Client: The target is an archaeal DUF424 family protein: MYVKFHIKGDRTVVAICDKDLIGKTLEDKKQCIEITERFYKGEKKTEKEVAVILQEATNINIIGKKSIALAIKQGVLDKEAVRKIKRIPHAQIYEGN

The starting nanobody, numbered sequentially along its chain, is: QVQLQESGGGLVQAGGSLRLSCAASGNISHIHLMGWYRQAPGKERELVAGIYSSGRILYADSVKGRFTISRDNAKNTVYLQMNSLKPEDTAVYYCAVLVQSPFFPGLYNIYWGQGTQVTVSS

Backbone model:
């Protein structure tokens, strides 16, 4: 999994993505997701490392079957909050929301 | 909400030309791409041409050199000049606007026009 930290002022967004999704554009009739290297291609992290990040981060943009499954397993994401585009699951996770 | 007003289309002989236009209004902040898709019977909707907010232009390979997309920024209007039309260009053409979602960077909401039939006879 790739993990990239984006800092804008006092806010941090953590982008988490399955490796095989980098560079893909997913589009259906209502929405389009561009999975760009700029936003998603951070450092490669092990599943154990990503699990720690998921417990600590407060604002997470996450996409991919492996990444979403891990977030659900960690208890930081409810299945009902998962959205899909072209059968690829994605979600945004907020602490305190 | 984004409203799209399309015009153009119709029946034309092979080798002929048509010009489509589409004006966008409403909540048009954060437009990422304006352009045209088409859908022929029994086929998936495909991108034909688009103009990114950066000014970068994209064409489908099947229309390169025959179609020209342009934009009037003052009117938020996109035009598709279709030259050297072929029967294979027959489709419903949809204006599309991709608007940045405030909730997920890299996610765009897609707004569609009503669609305009283009029929190219041999």
């Amino acid at each position: 999994m790739y993990v990239k930290f984006h800092i804008k002022g006092d806010r941090t967004v953590v982008a988490i993505c399955d490796k095989d999704l980098i560079g893909k554009t997913l589009e259906d009739k209502k929405q389009c997701i561009e999975i760009t290297e700029r936003f998603y291609k951070g450092e490669k992290k092990t599943e154990k490392e990503v699990a720690v990040i998921l417990q600590e981060a407060t604002n997470i943009n996450i996409i991919g079957k492996k990444s979403i499954a891990l977030a659900i397993k960690q208890g930081v994401l409810d299945k009902e909050a998962v959205r899909k585009i072209k059968r690829i699951p994605h979600a945004q996770i907020y602490e305190g929301n | 909400q984004v409203q799209l007003q399309e015009s153009g289309g119709g029946l034309v002989q092979a080798g002929g030309s048509l010009r489509l236009s589409c004006a966008a209004s409403g909540n048009i902040s954060h437009i990422h791409l304006m352009g045209w898709y088409r859908q022929a019977p029994g086929k998936e909707r495909e991108l034909v041409a688009g103009i990114y907010s950066s000014g970068r232009i994209l064409y489908a390979d099947s229309v390169k050199g025959r179609f020209t997309i342009s934009r009037d920024n003052a009117k938020n209007t996109v035009y598709l000049q279709m030259n050297s039309l072929k029967p294979e260009d027959t489709a419903v053409y949809y204006c599309a606007v991709l608007v940045q979602s405030p909730f997920f960077p890299g996610l765009y909401n897609i707004y569609w026009g009503q669609g305009t039939q283009v029929t190219v006879s041999s």

Consultant: All structures here are predicted, and every verdict on binding is computed from them rather than measured.

Client: Is the L98M/Y108H mutant predicted to enhance binding?

Consultant: No, it reduces predicted binding. In the nanobody's CDR3, L98 rests against target C32, while Y108 pairs backbones with C32 and lies against it and E34. The mutant has no reliable pose, perhaps because that packing is disturbed, so the starting design stays.

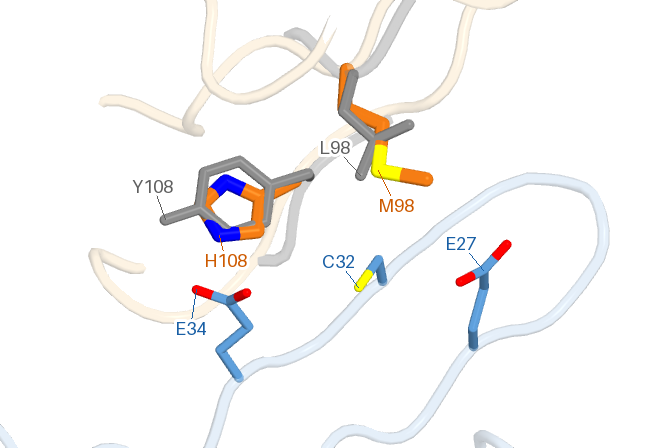
L98M/Y108H near target E27, C32 and E34, with old side chains gray, new ones orange and target residues blue. Throughout, dashed lines are the polar contacts of just the one model drawn; the text counts only contacts that most of the models share.

Client: What is the net effect of F103S/L107R/Y108R/I110V, all in CDR3?

Consultant: A net loss in predicted binding, with no dependable placement. Binder F103 bonds to target Q92 through its backbone, L107 contacts Q31 and I33, and I110 covers E27 and K30 through C32. Two arginines bring charge to packing positions and valine shortens another, though no single swap can be blamed.

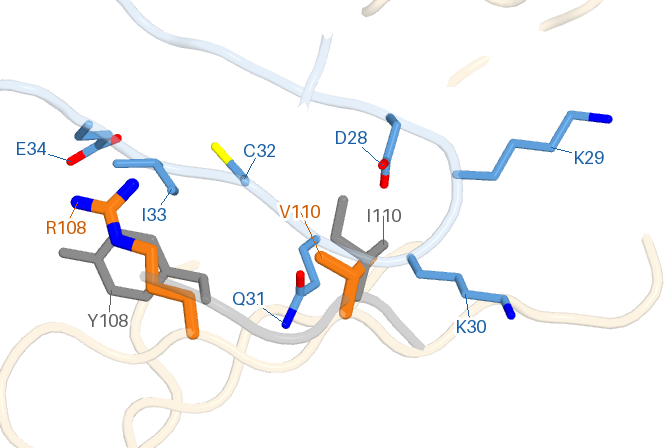
Y108R/I110V overlaid on the earlier pose, along target D28 through E34.

Client: True or false: F103G alone would outperform the running best.

Consultant: True, it is predicted to, and it becomes the running best. The backbone hydrogen bond to target Q92 survives, so the ring appears dispensable. Glycine may let CDR3 bend more comfortably, but the unchanged contact doesn't explain the gain.

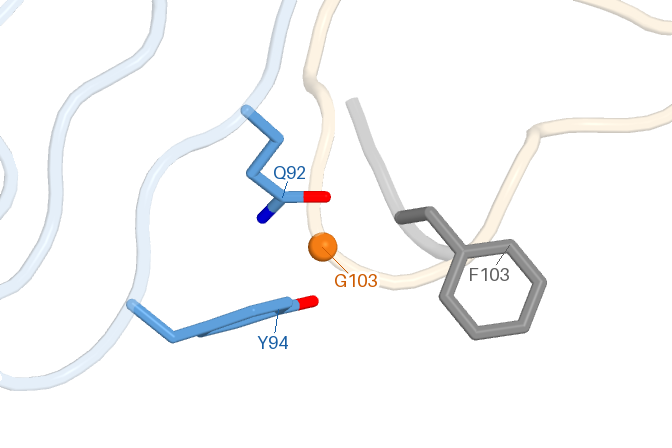
F103G near target Q92 and Y94.

Client: Would H32Y/R56G/F104Y/Y108L help or hurt?

Consultant: Hurt, and badly, in the prediction. Binder H32 in CDR1 hydrogen-bonds to target E34, F104 lies against N61 and Q92, and R56 in CDR2 has no lasting contact. The mutant's pose is uncertain. Losing Y108's ring over target C32 and E34 is one possible cause.

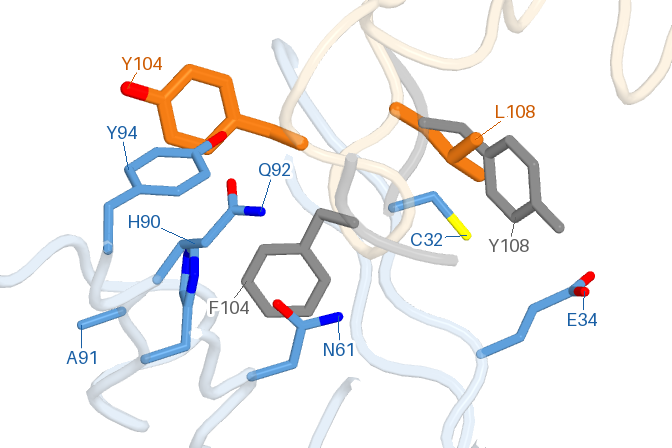
F104Y/Y108L overlaid on the earlier pose, near target C32, E34, N61 and Q92.

Client: Say whether S54N raises binding.

Consultant: It doesn't; predicted binding is about flat. Neither small polar side chain at this CDR2 position keeps contact with the target, and the running best stands.

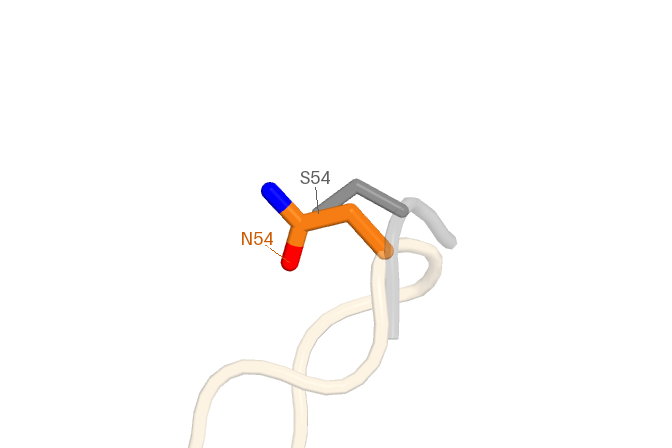
S54N, with no target residue close enough to draw.

Client: Does P105S/G106I/L107V/Y108V enhance binding?

Consultant: No, it sharply reduces predicted binding, leaving no trustworthy pose. In CDR3, P105 sits against target F39, G106 pairs backbones with E34, and L107 now reaches H90 too. Exchanging proline and glycine probably reshapes the loop, while valines at 107 and 108 offer less packing surface.

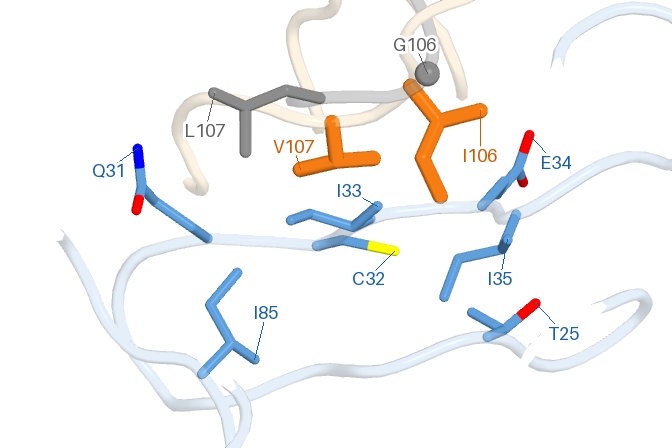
G106I/L107V overlaid on the earlier pose, near target Q31 through I35.

Client: What is the net effect of L98K/S101V?

Consultant: A net gain in predicted binding, giving a new running best. Binder K98 keeps leucine's contact with target C32 and adds a salt bridge to E27. V101, also in CDR3, makes no steady contact, just like the serine. Binder F104 gains target I63 and P105 gains a backbone bond to Y40, while framework Y37 stops packing against E27. The charge pairing is the likeliest benefit, though it isn't isolated.

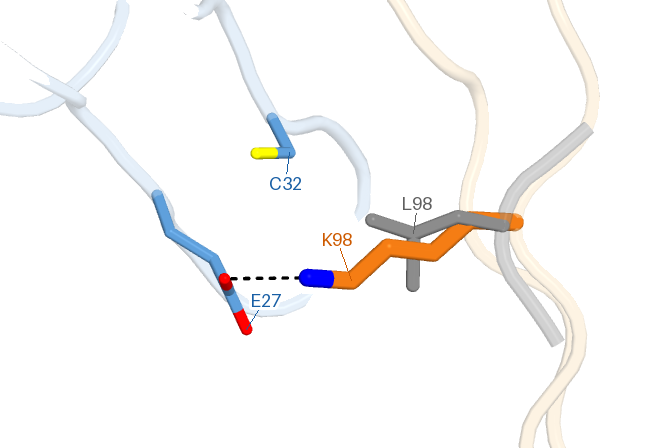
L98K beside target E27 and C32.

Client: True or false: P102Q/F104S/P105N/L107I would outperform the running best.

Consultant: False, it is predicted to fall far short, without a settled pose. Binder P102 only grazes target Q92, but F104, P105 and L107 supply much of CDR3's nonpolar packing. Removing a ring and two prolines plausibly costs both surface and rigidity.

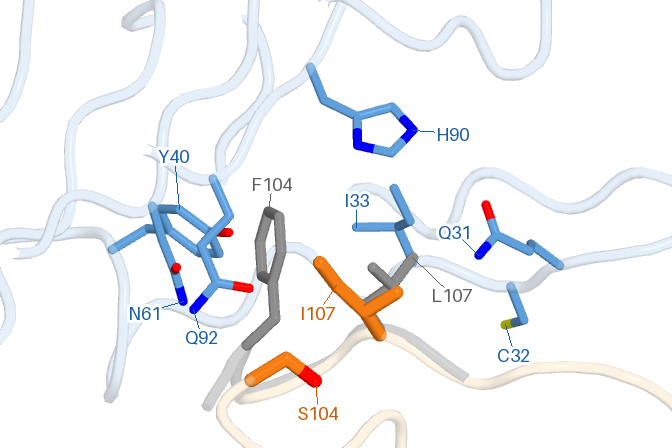
F104S/L107I near target Q31, I33, N61, H90 and Q92.

Client: Would I31L/F104Y/Y108K help or hurt?

Consultant: Hurt, by the prediction, so it is dropped. Binder position 31 in CDR1 has no steady contact either way. Y104 trades target N61 and I63 for R83, H90 and A91, and hydrogen-bonds to H90 and the backbones of A91 and Q92. K108 holds target C32 but loses E34, despite the opposite charge. Binder G106 also loses its backbone pairing with E34, and the bonds from G103 and P105 change partners. I infer that the new bonds don't repay the weakened hold on E34.

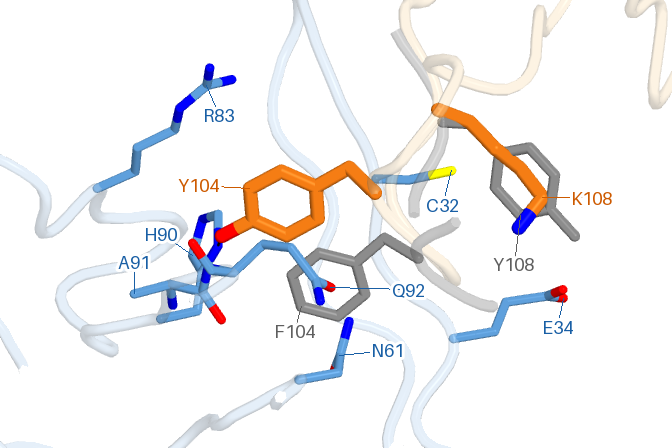
F104Y/Y108K near target C32, E34, R83, H90 and Q92.

Client: Say whether I28L/S29F/H32Y/F104Y raises binding.

Consultant: It does in the prediction, and all four swaps carry forward. Binder positions 28 and 29 in CDR1 form no lasting contacts. H32 has been only brushing target E34, whereas Y32 packs against it and hydrogen-bonds to it. Y104 keeps target N61 and Q92, exchanges I63 for I33, and packs and bonds with H90. Binder G103, P105 and I110 lose contacts with target N61, Y40 and C32, respectively. Both tyrosines add a hydroxyl beside polar partners, and their earlier setbacks may reflect the accompanying loss of Y108.

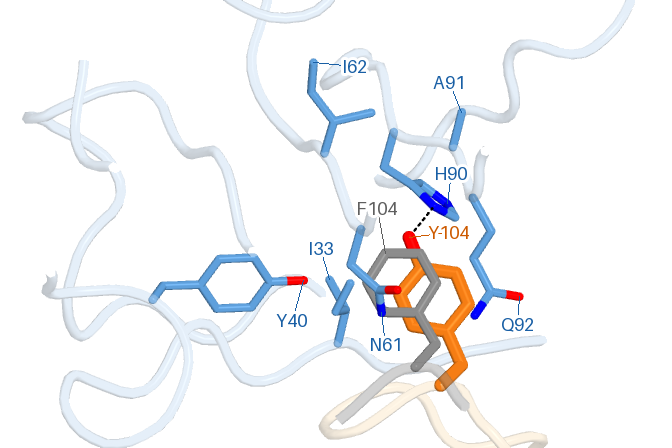
F104Y near target I33, N61, H90 and Q92.

Client: Does Y32F/G103N/L107V/Y108N enhance binding?

Consultant: No, predicted binding drops steeply and the placement becomes unreliable. Binder position 32 loses the hydroxyl available to target E34, 103 loses glycine's flexibility, and 107 and 108 shrink where they cover target Q31 through E34. Their separate costs are unknown.

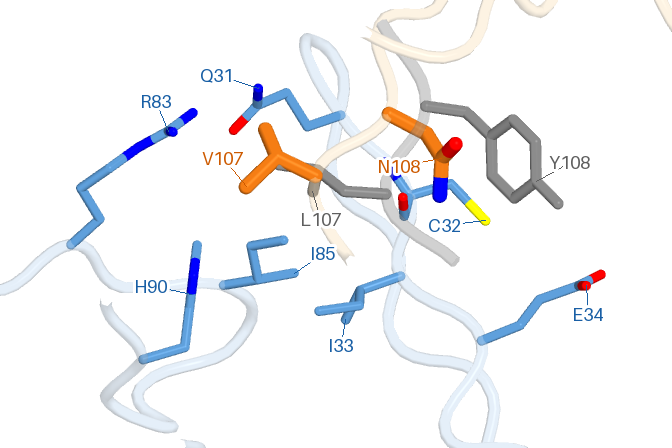
L107V/Y108N overlaid on the earlier pose, near target Q31 through E34 and H90.

Client: What is the net effect of Y104P/L107P/Y108F/N109E?

Consultant: A large net loss in predicted binding, with no convincing pose. Proline cannot reproduce Y104's bond to target H90, and at 107 it may distort the backbone pairing on either side. The CDR3 amide N109, which hydrogen-bonds to target Q31, also becomes an acid. The mild Y108F can't be judged in that company.

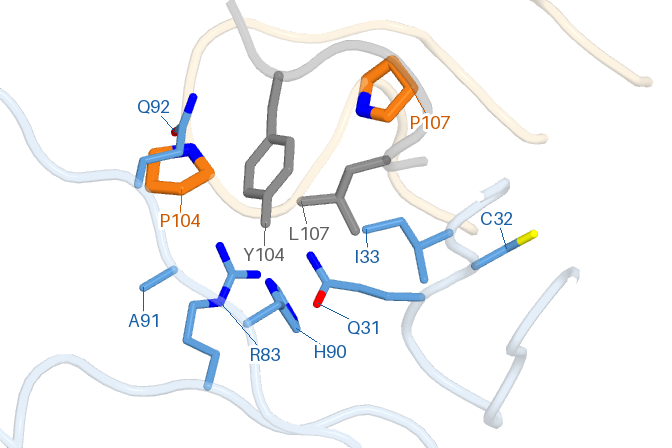
Y104P/L107P overlaid on the earlier pose, near target Q31, I33, H90 and Q92.

Client: True or false: K98D/P105K/L107V/I110T would outperform the running best.

Consultant: False, it is expected to do far worse, and its pose is unresolved. Aspartate at binder 98 would face target E27 with like charge, replacing the salt bridge. The other swaps put charged, smaller or more polar side chains where the binder packs against target F39, I33 and K30.

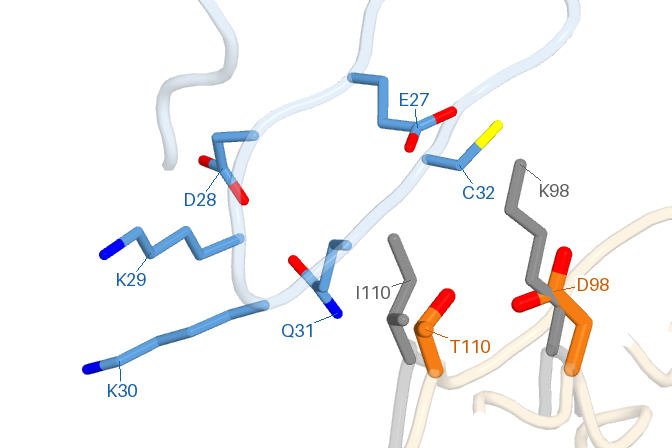
K98D/I110T overlaid on the earlier pose, along target E27 through C32.

Client: Would I31L/Y32W/V99I help or hurt?

Consultant: Help, as modelled, and this becomes the running best. Binder W32 still lies against target E34 but gives up tyrosine's hydrogen bond, suggesting that a broad ring can suffice. Binder 31 and CDR3 position 99 have no steady contact before or after. I110 regains target C32, while Y104 loses I33. These shifts don't clearly account for the gain.

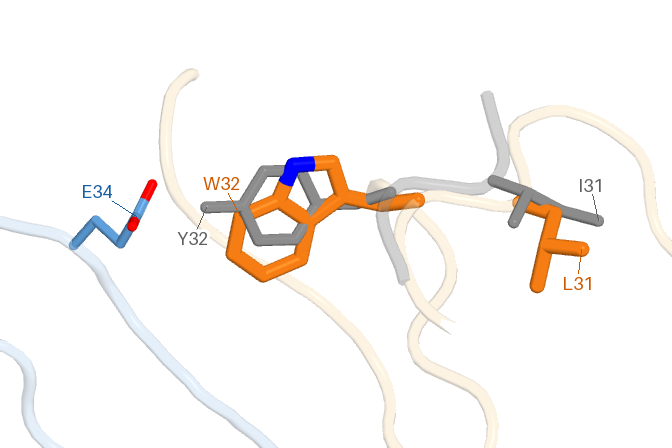
I31L/Y32W with target E34.

Client: Say whether K98R/P105L/Y108V raises binding.

Consultant: It doesn't; it greatly lowers predicted binding, and no firm pose emerges. Arginine retains the charge that pairs with target E27, so I suspect more the loss of P105's rigid ring against F39, or of Y108's over C32 and E34.

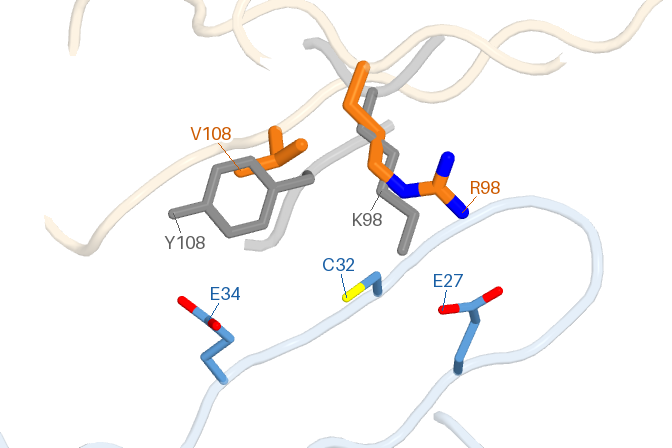
K98R/Y108V overlaid on the earlier pose, near target E27, C32 and E34.

Client: Does G106H/I110R enhance binding?

Consultant: No, it strongly reduces predicted binding, with no credible placement. Histidine may crowd the spot where binder G106 pairs backbones with target E34. Arginine replaces I110's compact nonpolar contact with target E27 and K30 through C32, and brings positive charge near K30. Either could be responsible.

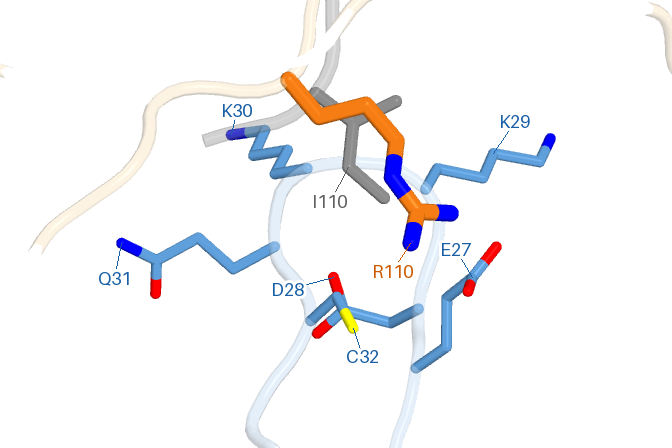
I110R overlaid on the earlier pose, along target E27 through C32.

Client: Which design is best overall?

Consultant: The one carrying I28L/S29F/I31L/H32W/L98K/V99I/S101V/F103G/F104Y, which has a confidently modelled interface and far better predicted binding than the start: QVQLQESGGGLVQAGGSLRLSCAASGNLFHLWLMGWYRQAPGKERELVAGIYSSGRILYADSVKGRFTISRDNAKNTVYLQMNSLKPEDTAVYYCAVKIQVPGYPGLYNIYWGQGTQVTVSS

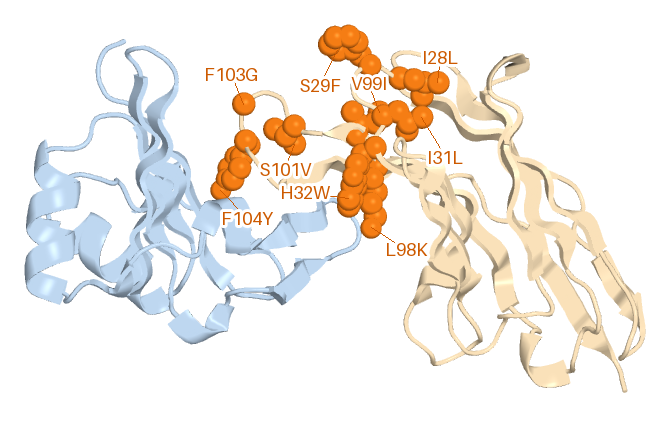
The whole final complex, with the target pale blue, the binder pale orange and side chains differing from the start as orange spheres.

Client: What does this target want from a binder?

Consultant: The predictions favor a CDR3 laid along the target like an extra strand, with binder G106, Y108 and I110 pairing backbones with target E34, C32 and K30. Around that, they favor proline at 105 against target F39, leucine at 107 against Q31, I33 and H90, tyrosine at 108, an amide at 109 for Q31, and isoleucine at 110. Framework Y37 and W112 add hydrogen bonds to target E27 and the K29 backbone.

At the edges, they favor lysine at binder 98 for target E27, glycine at 103, tyrosine at 104 for H90, and a large aromatic at 32 against E34. Of these, only the glycine's benefit is isolated.

They argue against an acid at binder 98, bulk at 106, and shrinking or charging the packing residues from 104 to 110. Every mutant touching 105 through 110 fares worse, though always with several swaps, so the evidence supports preserving that stretch as a whole more firmly than any one residue in it.